Improving a minibinder against a DUF4440 protein

The target is a DUF4440 domain-containing protein from Rhodobacterales, and the sequence used here may be just one domain of it.

Target sequence: MKLGLLSATMMFVASNAMAQHAHTSGSPSETGQSQFAAIAEIVTLLRDDQNTDWAQVDIKALRDHLVDMDNVTTRASVERTVDGMSVKFIVIGDQVVTASIRRMVLAHSPMLQGSSDWTVTAGEIEGGASMLVQVGSDEELNQVLGLGFFGLMTIGAHHQQHHLMIATGRSPH

Starting binder: QVKGSLPYQDQEDMVDIYYEDYKYLAKVAGEDKKPKRLKKFLEAVEQILVSTGHPDLFEELIKLVNQ

Computed backbone of the complex, before any changes:
Amino acid sequence: MKLGLLSATMMFVASNAMAQHAHTSGSPSETGQSQFAAIAEIVTLLRDDQNTDWAQVDIKALRDHLVDMDNVTTRASVERTVDGMSVKFIVIGDQVVTASIRRMVLAHSPMLQGSSDWTVTAGEIEGGASMLVQVGSDEELNQVLGLGFFGLMTIGAHHQQHHLMIATGRSPH
Amino acid sequence: QVKGSLPYQDQEDMVDIYYEDYKYLAKVAGEDKKPKRLKKFLEAVEQILVSTGHPDLFEELIKLVNQ
Repeated sequence: MKLGLLSATMMFVASNAMAQHAHTSGSPSETGQSQFAAIAEIVTLLRDDQNTDWAQVDIKALRDHLVDMDNVTTRASVERTVDGMSVKFIVIGDQVVTASIRRMVLAHSPMLQGSSDWTVTAGEIEGGASMLVQVGSDEELNQVLGLGFFGLMTIGAHHQQHHLMIATGRSPH
Repeated sequence: QVKGSLPYQDQEDMVDIYYEDYKYLAKVAGEDKKPKRLKKFLEAVEQILVSTGHPDLFEELIKLVNQ
């Protein structure tokens, strides 16, 4: 009884969390719904902030950025080569995806370098972009190989902050 | 180092979109007290900003870091 009660209590607490998740996720998850989930996170932050300047809010700009992210994550192909302590990623897509690849890879490379001990060099190539990562140990090499291109594109990224800045028109120009 | 096909107008669009992120990361990297990482980051951002015709934006970024 006490062992079953404790297990039932822990399961009941977990079930309550599952029920709350099921309540909020009553519809199936789809790519379009995942994009709406990202937008909804920012909308919640903006509505909860008493200082939001609604005249500057531009959710379309955020949506357009999410399309770039989706193009790279779902439509790009990645080739990896290893030479000693260097890992090169060649990222290629069709004409529409090429522009998304170039914007994201070129813009992200300084952020990846600044958030790591690695040297990161990015460049344009035909059909996309290249990213070269140079590391200083076998342990770092194994990390880069395990993360791959898509994992590396998350290092140094502050997605919520970045999305919020885009949605509020905080472009530097 | 960023090199691309000429002409590549998306580099100017990239600056318009991402300069606020560079300012934010420069502040965070400065607060982390990792000067080698901060130096490497600033060098990479300098190359982008100068090559796209925005050395003034890099100068403003350096002022922010030195505050």

The site centers on a target helix that presents R102, R103, L106, A107, P110 and M111. A loop around D117 lies on one side, and H158, H162 and M165 lie nearby. The 67-residue binder meets this surface mainly with two helices. Below, residues numbered 99 or higher are the target's, and lower numbers are the binder's.

All structures and effects on binding are computed, not measured, so they may be mistaken. Each mutant is built on the working design, the best one so far, and compared with it.

1. I48V shortens a side chain in the binder's second helix that rests on target P110. By the score, this mutant is far superior, and it becomes the working design. V48 lies against L106 instead, and the binder shifts so that P7 reaches L106 and A107. The smaller branched side chain probably lets the helix settle differently against the target.

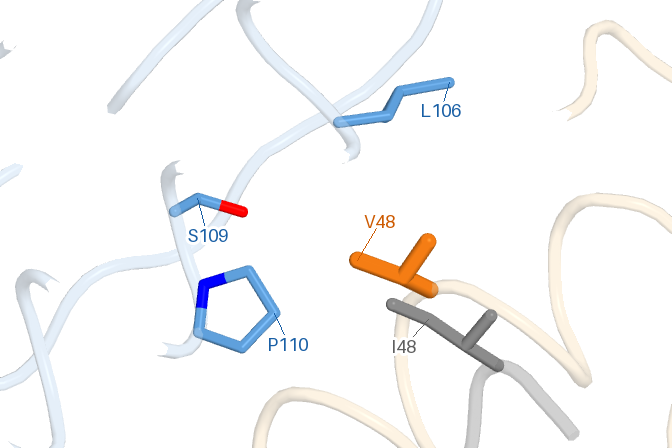
I48V beside target L106, S109 and P110, with the old side chain gray, the new one orange and target residues blue. Only one of the repeated predictions is pictured each time, with dashes for its possible hydrogen bonds; only those that persist from model to model count as bonds in the text.

2. E20D shortens an acidic residue in the first helix that lies against target M165. The mutant is inferior by the score. D20 only grazes M165 and R170, and the binder moves. Aspartate may lack the reach to cover the methionine.

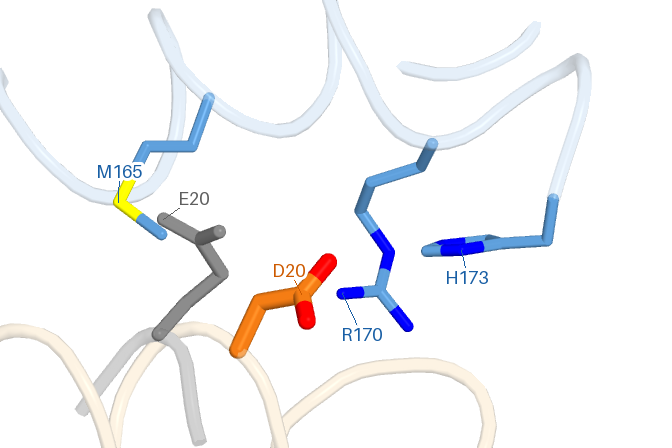
E20D near target M165, R170 and H173, with the old binder laid onto the new pose.

3. D21L replaces a first-helix aspartate that touches target M111 and hydrogen-bonds to H158 and H162. The score finds it inferior. L21 still meets M111 and H162 in a shifted pose, but its side chain cannot form hydrogen bonds. The two histidines seem to favor a polar partner.

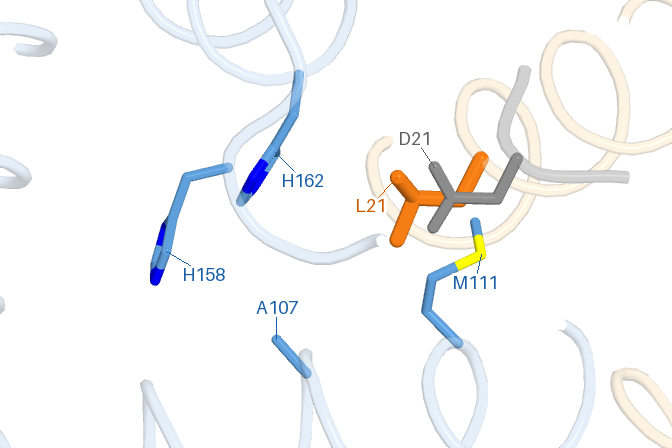
D21L with target A107, M111, H158 and H162.

4. P7D puts a charge in the binder's N-terminal loop, where proline contacts target L106 and A107. The result is far inferior by the score. D7 finds no lasting partner, the binder shifts, and D21 loses its bond to H158. Proline restricts the backbone, so replacing it may loosen the loop as well as remove a nonpolar contact.

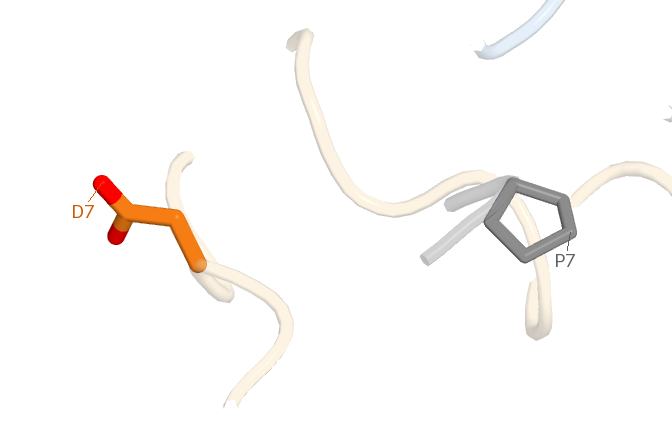
P7D, with the old binder laid onto the new pose and no target residue close enough to draw.

5. D13Q+K40H+A44H+Q47I changes both helices. D13 grazes target G169 and R170, K40 hydrogen-bonds to the backbone of Q113, S116 and W118, A44 sits on P110 and Q113, and Q47 bonds to the backbone of A122. Together the replacements are inferior by the score. Q13 gains a bond to the M165 backbone, and H44 bonds to S109 and V120. However, H40 keeps only Q113, and I47 loses touch with the target. The lost backbone bonds may outweigh the gains, though no replacement is tested alone.

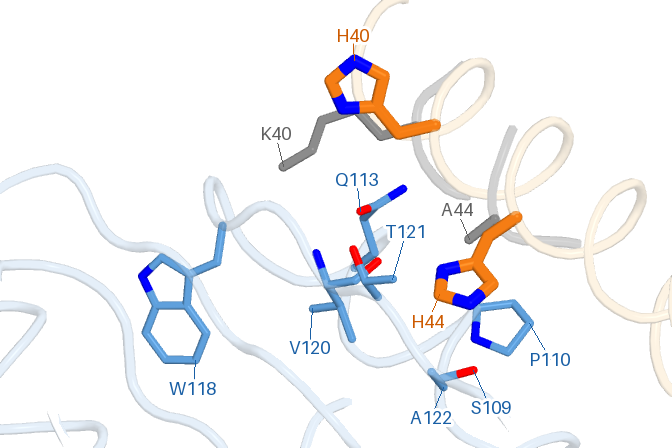
A44H and K40H with target S109, P110, Q113, W118 and V120.

6. Y19E+E20M+E43L+A44N alters two neighbors in each helix. Y19 rests on target H173, E20 on M165, and A44 on P110 and Q113, while E43 brushes Q113. This mutant scores as far inferior. No reliable bound arrangement emerges, so the loss cannot be traced to particular contacts.

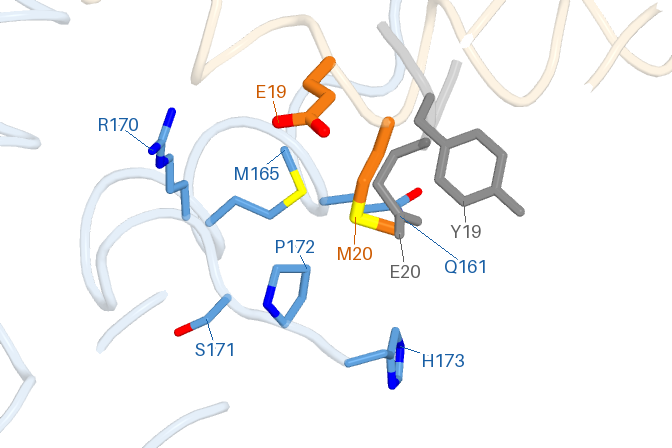
E20M and Y19E near target Q161, M165, R170 and H173.

7. Q9F places an aromatic ring early in the first helix, where glutamine hardly reaches target R103. By the score it is far inferior. F9 makes no stable contact, and as the binder moves, S5 loses its bond to E124 and P7 leaves L106 and A107. The ring seems to gain nothing here, but the contacts do not explain why the binder moves.

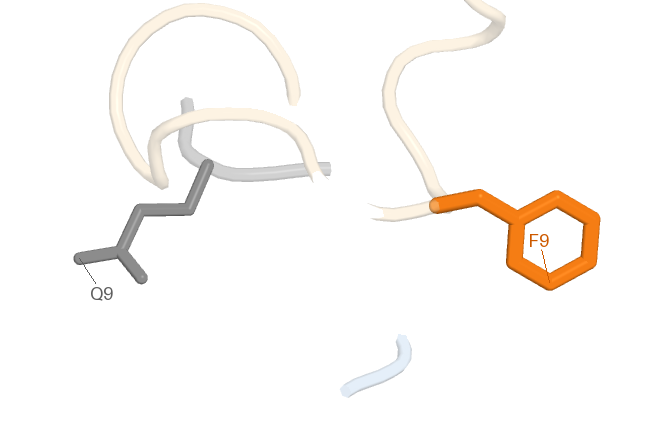
Q9F, with the old binder laid onto the new pose and no target residue within drawing range.

8. I17A+Y24H+F41L+V45F resizes four interface residues. I17 contacts target H162 and M165, Y24 contacts H158, F41 covers P110 and M111, and V45 touches P110. The combination is far inferior by the score, and its placement on the target is uncertain. Shrinking three side chains while enlarging a fourth plausibly spoils the fit, with no single cause identifiable.

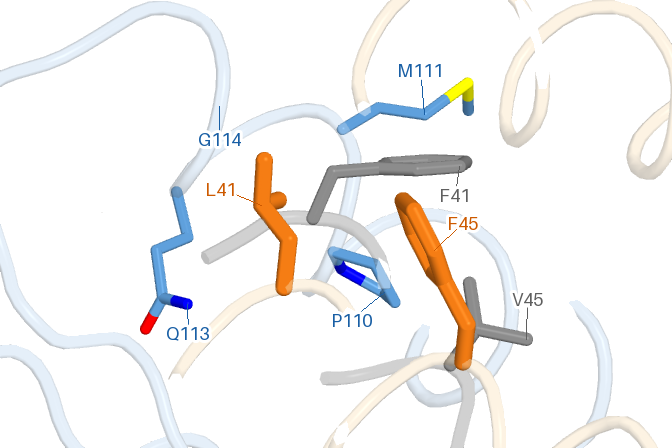
F41L and V45F with target P110, M111, Q113 and G114.

9. I17T makes the first-helix residue against target H162 and M165 smaller and more polar. It comes out inferior by the score. In the shifted complex, T17 just brushes H162 and no longer reaches M165. This position probably benefits from isoleucine's larger nonpolar surface.

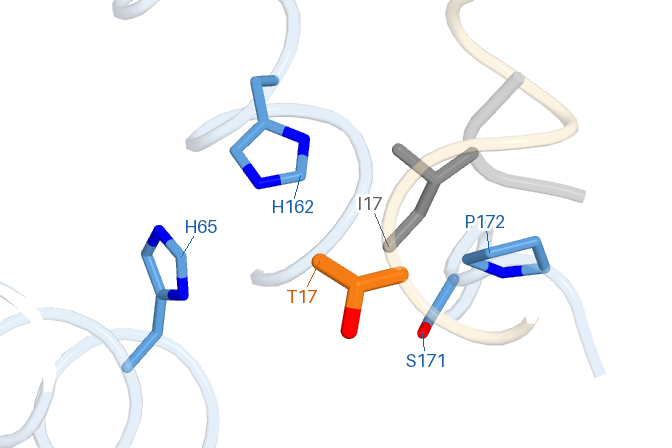
I17T near target H162, S171 and P172, with the old binder laid onto the new pose.

10. V45P introduces proline into the second helix, where valine touches target P110. The score rates this far inferior, and no dependable pose is found. Proline lacks the amide hydrogen needed for helical hydrogen bonding, so it likely distorts the helix.

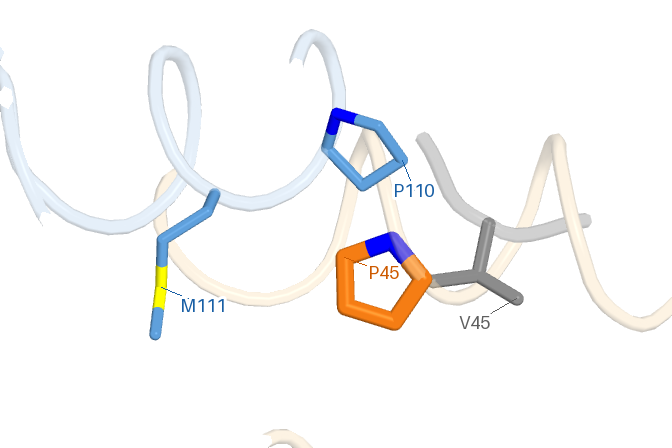
V45P near target P110 and M111, with the mutant laid onto the earlier design's pose.

11. D13E+E43D+A44L+V48I swaps two acidic residues at the margins, D13 near target R170 and E43 near Q113. It also enlarges A44, on P110 and Q113, and V48, on L106. The mutant is far inferior by the score. Neither new acid holds a contact, L44 spreads over S109, P110 and V120, and I48 returns to P110 as the binder shifts. That reversal agrees with mutant 1, although the other replacements may contribute.

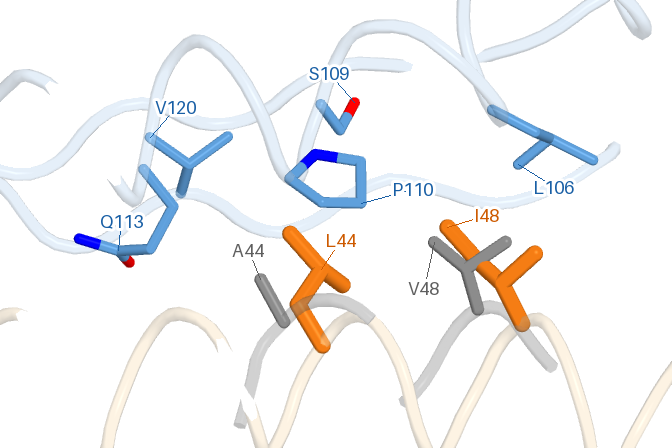
A44L and V48I with target L106, S109, P110, Q113 and V120.

12. A29L enlarges a residue in the loop between the binder's helices, where alanine has no persistent target contact. This mutant is superior by the score and becomes the working design. L29 does not engage the target either. Elsewhere, M14 and Y18 gain contact with A107, while P7 and Y8 give up theirs, and P7 also leaves L106. An effect on the binder's own packing is possible, but the contacts leave the gain unexplained.

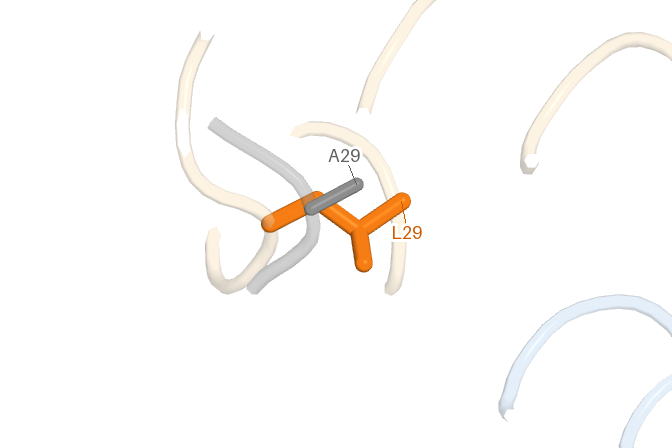
A29L, with no target residue near enough to be drawn.

13. G4N+Q9E+Q11F+M14L changes the N-terminal loop and the early first helix. Of the old residues, only M14 steadily touches the target, at A107. The score judges the mutant superior, and all four replacements enter the working design. F11 and L14 both lie against L106, and L14 keeps A107. The N4 backbone bonds to R102, while E9 stays free. V2 also gains I125, and L6 gains A99 and R102. Fuller nonpolar cover of L106 and a better-seated loop are likely reasons, but the credit belongs to the group.

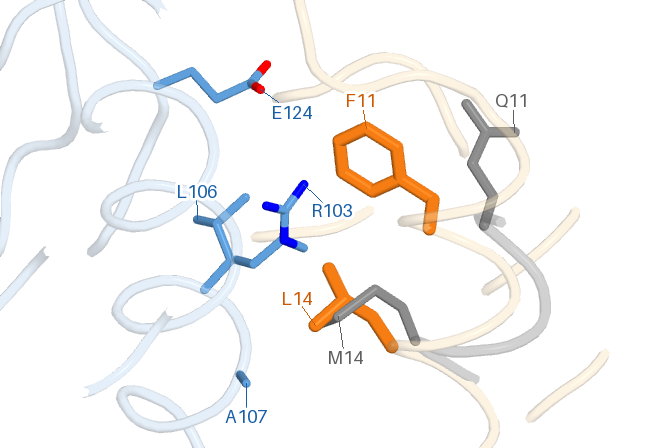
M14L and Q11F with target R103, L106, A107 and E124, the old binder laid onto the new pose.

14. T52R adds a positive charge to the second helix, where threonine grazes target E124. The score is essentially unchanged, so the working design keeps T52. R52 does form a salt bridge with E124. At the rim of an interface, such a pair may barely repay the cost of shedding water and fixing a flexible side chain.

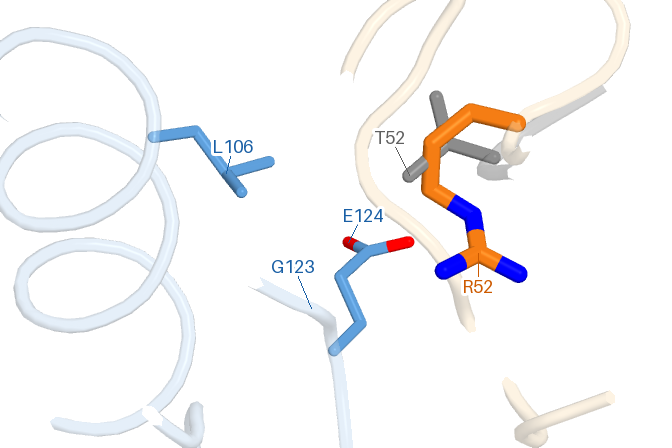
T52R with target L106, G123 and E124.

15. S5N+L14V+Q47M+V48F alters four contacting residues. S5 hydrogen-bonds to target E124, L14 covers L106 and A107, Q47 touches T121 and bonds to the A122 backbone, and V48 meets L106. By the score, the outcome is far inferior. N5 loses the bond, V14 and M47 lose their contacts, and F48 stays on L106 in a shifted pose. The loop also lets go of I125 and A99. These combined losses probably account for the decline.

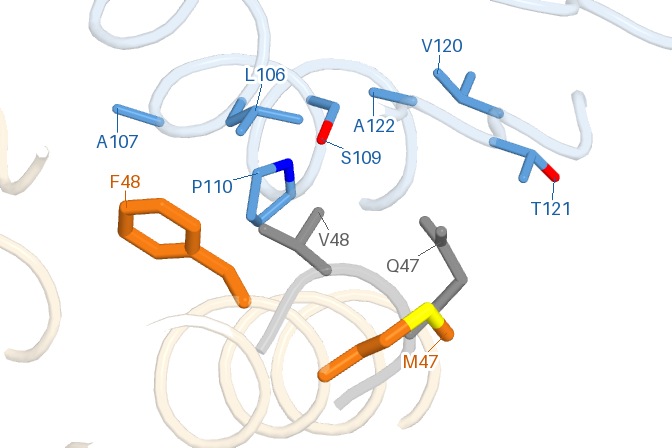
V48F and Q47M with target L106, P110, T121 and A122.

16. K3E+E20M+Q47K+V48A reverses the charge of K3, which skims target R102. It also replaces E20 on M165, Q47 on T121 and A122, and V48 on L106. This set proves far inferior by the score. M20 touches Q161 as well as M165, but E3 has no partner, K47 only brushes A122, and A48 moves to P110. The binder shifts, and V2 and N4 lose their holds. Weaker anchoring along the target's strands may be responsible.

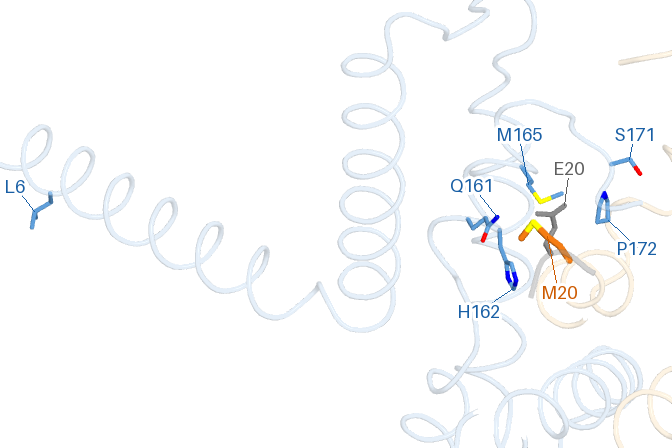
E20M near target Q161, H162 and M165.

17. L14M+G30P+V45I+V48T changes L14 on target L106 and A107, V45 on P110, V48 on L106, and the connecting loop's G30, which has no steady partner. The score places the mutant far below the working design. I45 and T48 keep their partners and P30 has none, but M14 loses contact, as do I17 with A107 and Y18 with L106. Thinner nonpolar cover, a hydroxyl beside L106 or a strained loop could each contribute.

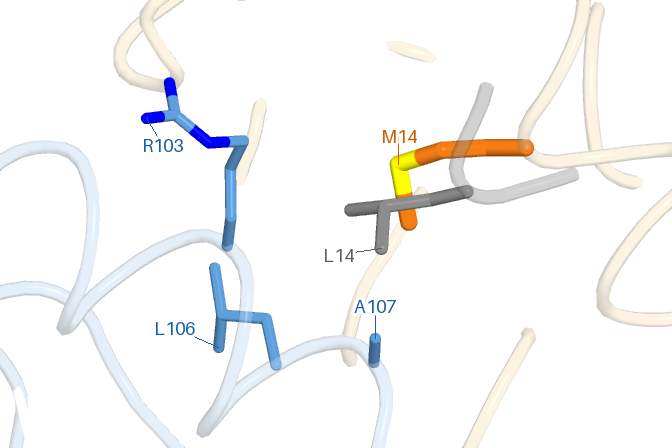
L14M near target R103, L106 and A107.

The best design overall is mutant 13, which carries G4N+Q9E+Q11F+M14L+A29L+I48V. It is far superior to the starting binder by the score, and its predicted interface is confident.

Final binder: QVKNSLPYEDFEDLVDIYYEDYKYLAKVLGEDKKPKRLKKFLEAVEQVLVSTGHPDLFEELIKLVNQ

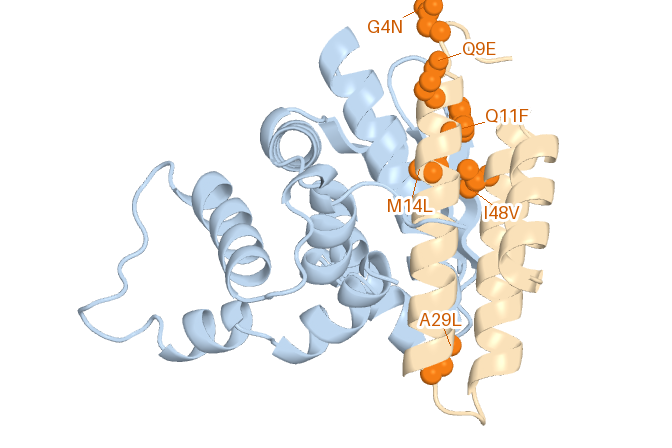
The final complex, with the target pale blue, the binder pale orange and side chains that differ from the start as orange spheres.

The predictions favor a nonpolar center over the target's exposed helix. Binder F11, L14, Y18 and V48 surround L106, with I17 on A107. F41, A44 and V45 cover P110, and L25 meets M111. Size appears to matter: valine beats isoleucine at 48 when tested alone, and isoleucine beats threonine at 17. Every mutant enlarging A44 fares worse, though always alongside other replacements.

Around this center, the predictions favor polar groups with the right reach. D21 bonds to target H158 and H162, and E20 extends to M165. K40 and Q47 bond to exposed target backbone, and S5 to E124. D10, D13 and R37 pair with R103, R170 and D117, although these salt bridges are not tested singly.

The predictions argue against proline at 45, aspartate at 7 or 20, phenylalanine at 9 and leucine at 21. An extra salt bridge from position 52 brings no clear benefit, and new contacts do not appear to pay when they come with the loss of established hydrogen bonds or nonpolar cover.